The starting design was an 89-residue minibinder, modelled with a helix and a strand lying against a putative glycosyl transferase from Morganellaceae, possibly just one domain of it. No experimental measurements were involved: the structures and binding effects are all computational predictions.

Target sequence: MSSSFPQLSIVVAVFNGEKFLPQFFNCLHAQQLENWELILVDDGSTDNSRQILDKWEKHFPNVTILTQENQGVSVARNTGFAVAKGGIRCFS

Starting design: MSSSEESIDEFFDRLEKFLEPLSEVIKKSKGENEMYPFAIIRLGGDELPKMKLKNFKENKDEIVKEIKKELKKIFKKYGLDVDIEVVVD

Predicted structure:
């Protein structure tokens, strides 16, 4: 059982992002993600997005990648929100 | 700036540093191949005692509203119009 939770969870839905994902991950490489998590939801991409996501996932322990059938951005957002672990107790 | 605590201002600064380079990639994806950022801010857990707010108010609902407002301002500054969910334990 983990004793720490991320302060911030960011969900990003991806659909056919092959042209942008390498640059996205290169930018992410230089960032501080301590106590944060990033959840990428592949919404049934038909390009090389999944292969790119799989390649990069192991390099970012704070990144979670999910895959679903193409159901649109609202469903992809909810898929990511369902697994988000971010927990900050606000001024209790 | 103490390494033992992260103030709310330091948290917002770190968020801006995170968003600045990524926002350019996300904006370029709009139209044909889209990346849609959505933020969940979960408030609770072990990290809150280490965060300090400038205006500590008795009404937690107003504190949550203020945090959502500031987060939306930050994301919008980088051209990202996001939905934000604040979860309080």

The binder's first helix laid F11, L15, F18, L22 and V25 along a hydrophobic surface that included the target's L8, F20, F24, L28 and W36. Its first strand paired with a target strand, with Y36, F38 and I40 making backbone hydrogen bonds to the target's A13, V11 and S9. A script chose the substitutions, applying each set to the best design so far, the incumbent.

We begin with L22N, in the binder's helix, where the leucine rested against the target's F24, C27 and L28. Against the target, this variant was predicted to perform worse than the starting design, which remained the incumbent. No reliable pose emerged. Burying a polar amide among those nonpolar side chains was probably costly.

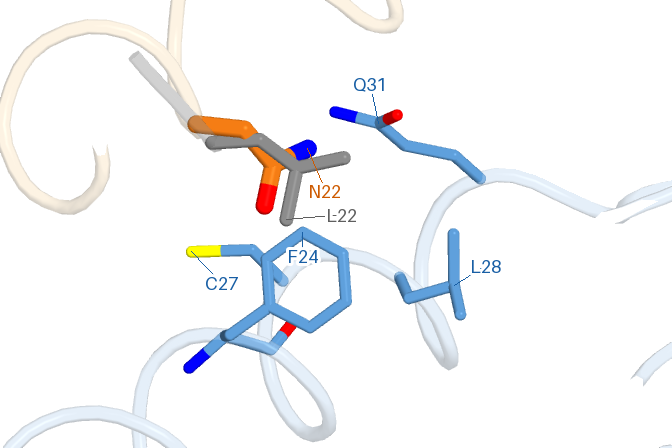
L22N beside the target's F24, C27 and L28, with the old side chain gray, the new one orange and target residues blue. Dashes in these pictures mark polar contacts in a single prediction; some don't hold up in repeat predictions, and the text doesn't count them.

R42E changed a strand arginine that touched the target's G86 and G87 and hydrogen-bonded to the G86 backbone. All told, the variant was expected to bind much more weakly. Its placement was uncertain, but glutamate cannot donate hydrogen bonds as arginine does, and may have been repelled by backbone carbonyls there.

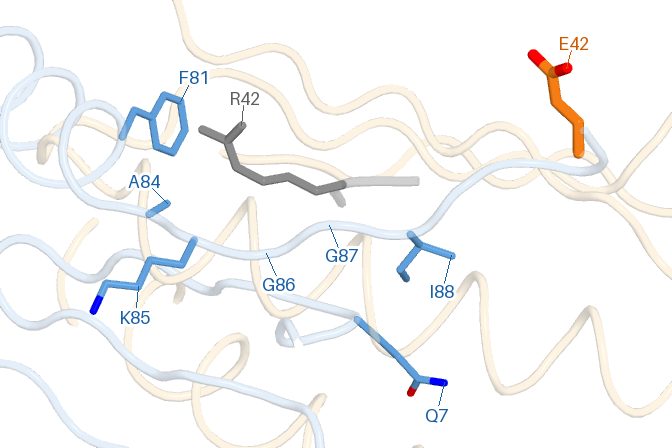
R42E laid onto the earlier design's pose, near the target's K85, G86 and G87.

S7E/I40Q/G44P altered two loop residues without steady target contacts, and a strand isoleucine that touched the target's S9 and F81. Computed affinity turned out higher, making this the incumbent. The pose shifted: P44 met the target's S4 and F5, E7 grazed F5, and the binder's I8 and F11 reached the target's P6. Q40 kept the strand pairing and the F81 contact. A better grip on the target's N-terminal segment may explain the gain, though no single substitution could be credited.

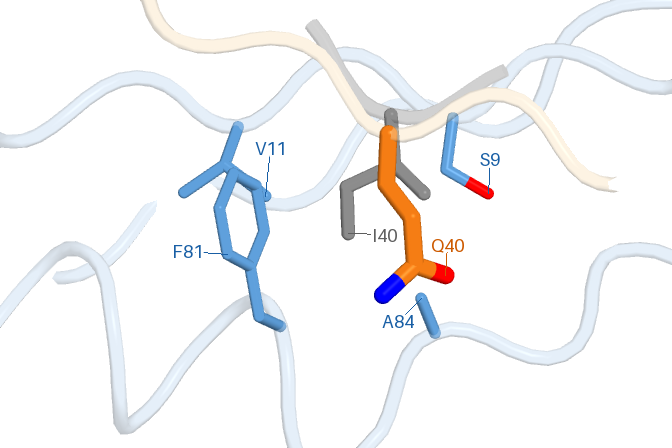
I40Q with the target's S9, V11 and F81.

In E6V/F18N/R42S, the binder's E6 had no steady partner, R42 now paired with the backbone of the target's Q7, and F18 lay among the target's I10, L28, Q31, L33 and W36. The variant performed far worse than the incumbent in the prediction. It could not be placed with confidence. Losing a well-buried aromatic ring was a plausible cause, as was losing the arginine.

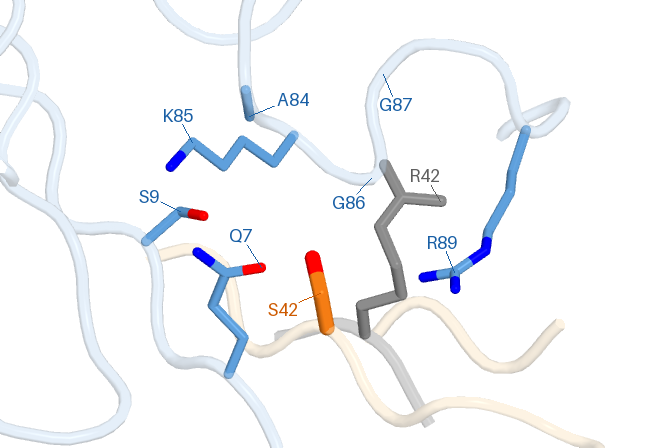
R42S near the target's Q7, K85 and G86.

E7D/V25I shortened the acid that grazed the target's F5 and enlarged a helix valine touching its F20, Q23 and F24. Overall, this design was predicted to bind about as well, so the incumbent stayed. D7 still skimmed F5, and I25 additionally reached the target's C27. The extra contact brought no evident net benefit.

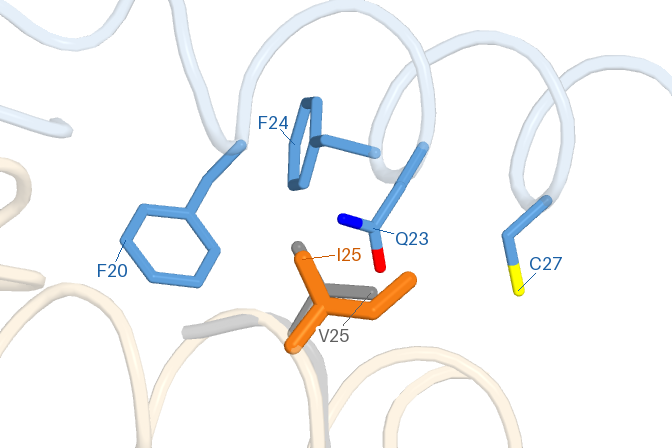
V25I among the target's F20, Q23, F24 and C27.

L22I/R42K made conservative changes to the leucine touching the target's F24 and L28 and the arginine paired with its Q7. Modelled affinity came out lower. K42 kept the backbone pairing and touched the target's G86, but I22 lost L28, and the binder's I26 lost F24. Leucine's shape may have mattered as well as its hydrophobicity, although the lysine could share the blame.

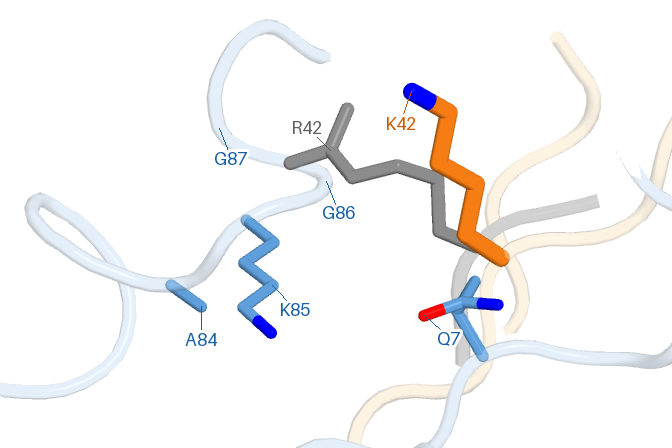
R42K near the target's Q7, K85 and G86.

E7K/Y36L/P44L replaced the glutamate near the target's F5, the strand tyrosine against its V73, and the proline against its S4 and F5. The design was predicted to fare worse than the incumbent. L36 preserved both the V73 contact and the backbone bond to A13, whereas K7 and L44 found no steady partners. This suggested a loosened hold on the target's N-terminal segment.

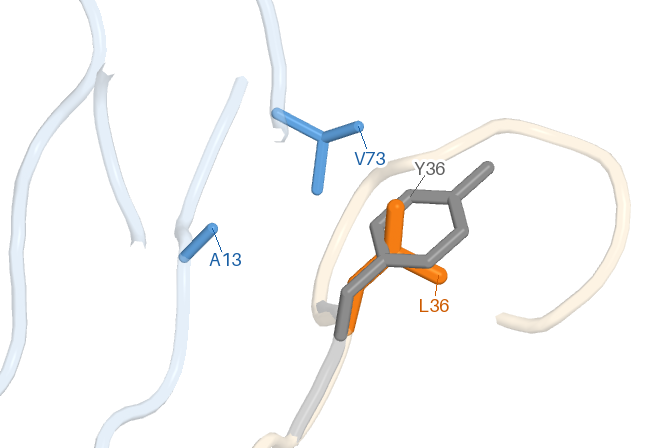
Y36L with the target's A13 and V73.

In K17E/I26R/I41L, the helix residues K17 and I26 had brushed the target's Q31 and contacted its F24, respectively, while strand residue I41 touched its P6. Altogether, the variant was expected to bind far more weakly. E17 still brushed Q31 and L41 added the target's L8, but R26 made no steady contact. Putting a charge in place of nonpolar cover for F24 was one likely cost.

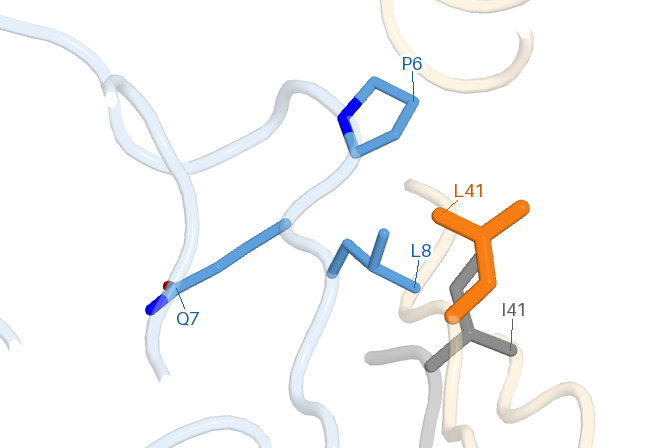
I41L beside the target's P6, Q7 and L8.

F38V/E85F removed a ring spanning the target's V73, R77 and F81, and added one in the binder's second strand, where glutamate touched F81. Predicted affinity fell. V38 kept its backbone bond to the target's V11 but no longer reached V73, while F85 simply retained F81. Valine was probably too short to cover that patch.

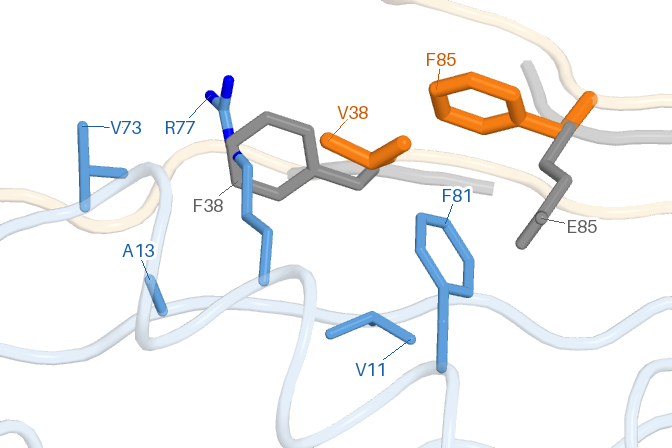
F38V and E85F with the target's V73, R77 and F81.

P21A/E34L changed a helix proline touching the target's Q31 and a loop glutamate that bonded to its F15 backbone and lay against N16, G17 and F20. In the model, it performed worse than the incumbent. Both new residues made only glancing contacts, and the F15 bond disappeared. Leucine may have fitted this loop poorly, though the proline's removal could also have contributed.

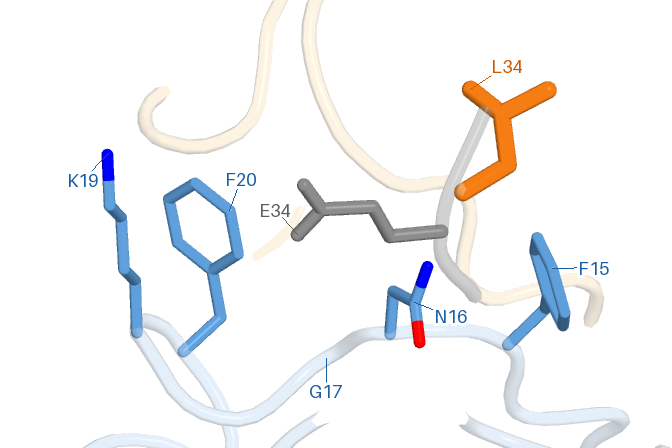
E34L near the target's F15, N16, G17 and F20.

E34A changed only that glutamate, with its contacts to the target's F15, N16, G17 and F20. On balance, the variant was predicted to bind more strongly, and it became the incumbent. A34 kept the F15 backbone bond and the F20 contact, and the binder's F18 gained a hydrogen bond from its backbone to the target's Q31. A small, uncharged side chain apparently suited this spot.

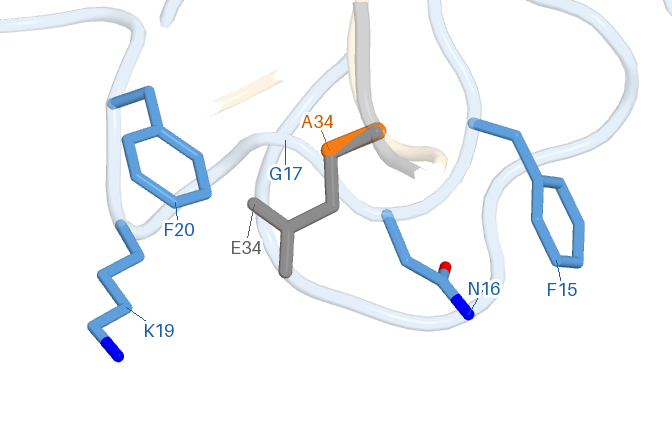
E34A beside the target's F15, N16 and F20.

S29G/D83E altered a helix serine against the target's F20 and a loop aspartate forming a salt bridge with its R77. Computed affinity rose, and both substitutions were carried forward. E83 kept the bridge and also lay against R77, while G29 only skimmed F20, which the binder's M35 now reached. The longer acid or the room left by glycine could have helped; they were not tested separately.

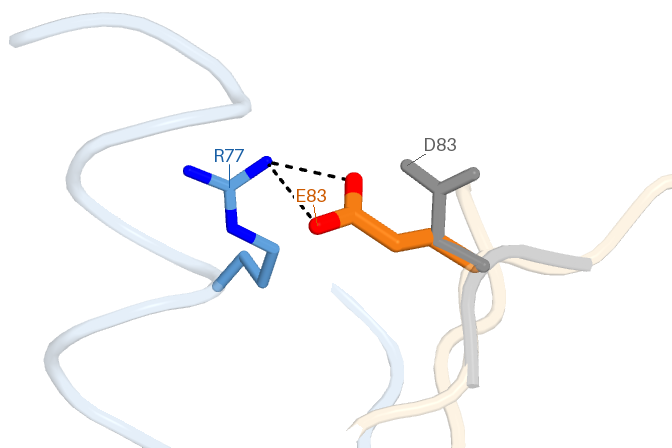
D83E with the target's R77.

E32I/I41V replaced a helix glutamate that bridged to the target's K19 and touched its F20, and the isoleucine against its P6. Its predicted performance fell below the incumbent's. I32 kept F20 but lost the salt bridge, V41 made only faint contacts, and the binder's M51 lost P6. Either the missing bridge or thinner packing around P6 could have been responsible.

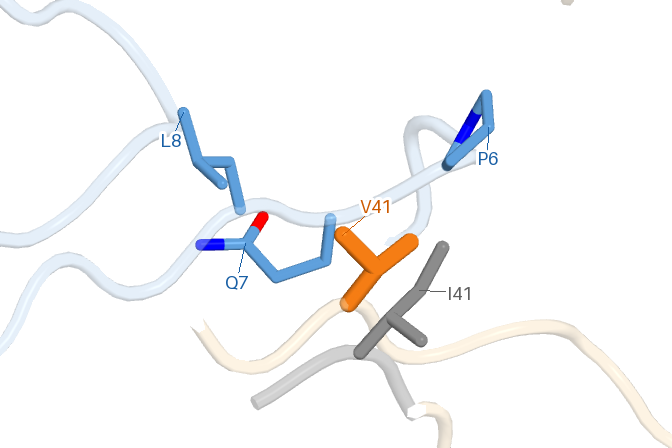
I41V near the target's P6, Q7 and L8.

In I8L/A34G/Y36R, the original residues had grazed the target's P6, touched its F20 and touched its V73, respectively. All told, the variant was modelled as binding much more weakly. L8 settled against P6 and R36 kept V73, but G34 lost F20, and the binder's E32 lost both K19 and F20. Glycine may have loosened the loop, or arginine may have been unwelcome near the target's positively charged R77.

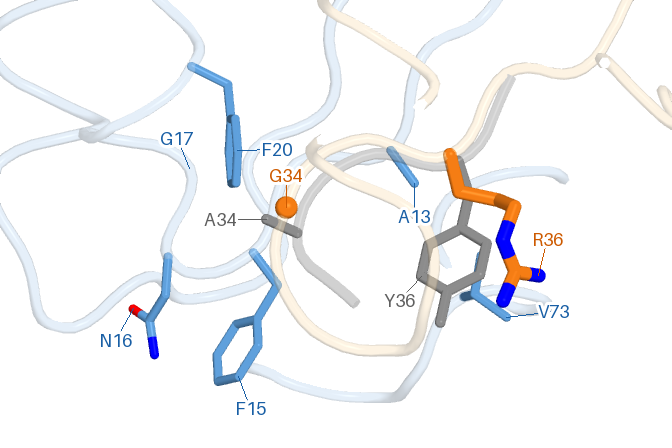
A34G and Y36R with the target's F15, F20 and V73.

E32K/Y36Q/E47F changed the glutamate bridged to the target's K19, the tyrosine against its V73, and a loop glutamate barely reaching its S3 and S4. Predicted affinity was essentially unchanged, and the incumbent stood. K32 lost the bridge, Q36 kept V73, and F47 met the target's F5 and P6. Gains may have offset losses, but neither the bridge nor the tyrosine ring appeared indispensable.

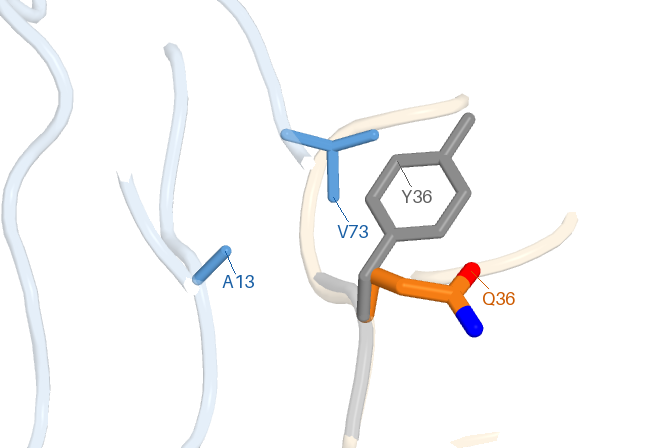
Y36Q with the target's A13 and V73.

V25I/A34L/P44T changed the valine touching the target's F20, Q23 and F24, the alanine beside its F15 and F20, and the proline against its S4. The design was predicted to do far worse than the incumbent. I25 lost F20 and T44 had no steady partner, while L34 kept the F15 bond and added the target's N16. The leucine and the missing proline both echoed earlier setbacks, but these contacts did not readily explain so large a drop.

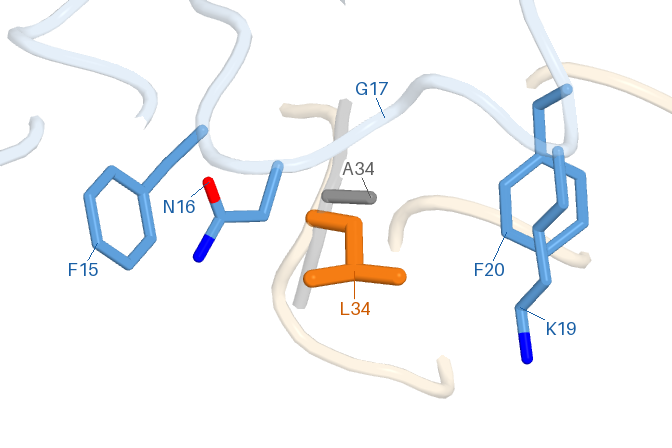
A34L beside the target's F15, N16 and F20.

E7R/L22D/I41V replaced the binder residues near the target's F5, against its F24, C27 and L28, and against its P6, respectively. Taken together, these were expected to weaken binding greatly. No dependable pose was found. A charged aspartate in the hydrophobic patch was the likeliest culprit, since asparagine alone had already been unfavorable there.

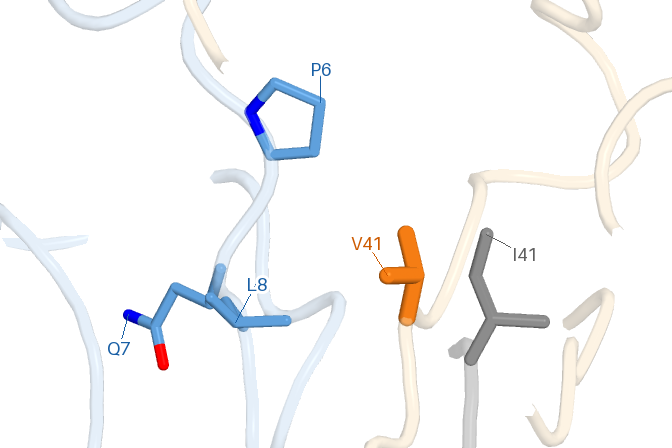
I41V with the target's P6, Q7 and L8.

K28R exchanged a helix lysine lying against the target's F20. Computed affinity stayed about the same, leaving the incumbent in place. R28 kept F20 and added a hydrogen bond to the target's Q23, but the binder's Q40 and R42 lost bonds to the backbones of the target's F81 and A84. These changes may have cancelled out.

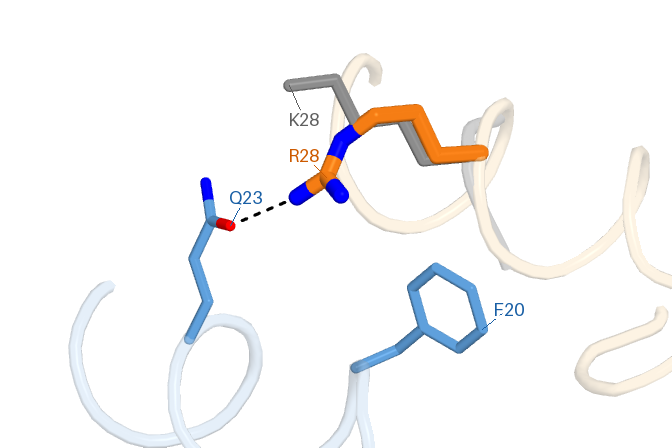
K28R with the target's F20 and Q23.

S4V changed a binder loop residue with no steady target contact. The variant was predicted to perform on par with the incumbent, which was retained. Valine found no partner either, consistent with a position outside the interface.

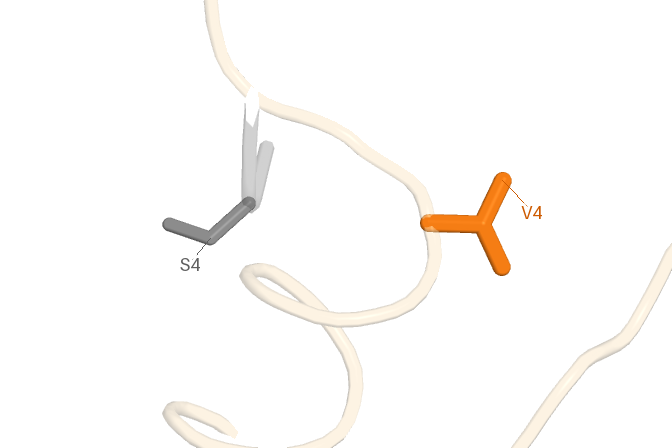
S4V, with the old binder laid onto the new pose and no target residue close enough to be drawn.

The best design overall therefore carried S7E/S29G/E34A/I40Q/G44P/D83E. It was predicted to bind far better than the start, with a confidently modelled interface.

Final design: MSSSEEEIDEFFDRLEKFLEPLSEVIKKGKGENAMYPFAQIRLPGDELPKMKLKNFKENKDEIVKEIKKELKKIFKKYGLDVEIEVVVD

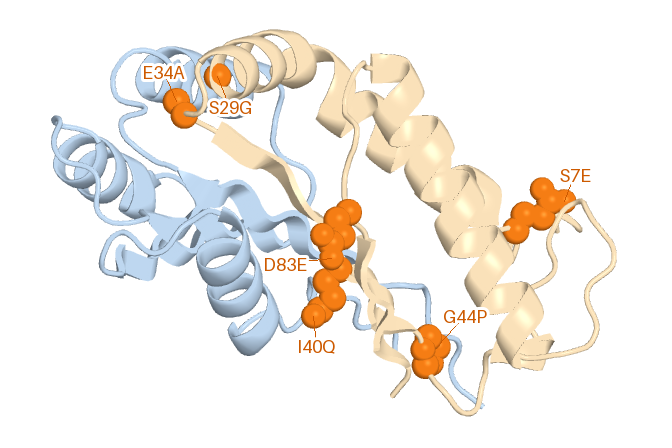
The whole final complex, with the target pale blue, the binder pale orange and side chains that differ from the start as orange spheres.

What, then, did this target want? The predictions favored a hydrophobic helix face, with the binder's F11, L15, F18, L22, V25 and I26 covering the target's L8, I10, F24, L28 and W36. They also favored a strand whose positions 34, 36, 38, 40 and 42, counting the adjoining loop, paired with the target's backbone from F15 to Q7. The clearest side-chain preferences, from single substitutions, were leucine at binder position 22, alanine at 34 and arginine at 42.

Combined substitutions pointed more tentatively to an aromatic ring at binder position 38, glutamine at 40, isoleucine at 41, proline at 44, and glycine at 29 together with glutamate at 83, facing the target's R77. Binder positions 4 and 28 tolerated the changes tried. The predictions argued against polar or charged residues at 18, 22 and 26, an acid at 42, and leucine or glycine at 34, and an added contact did not by itself mean stronger predicted binding.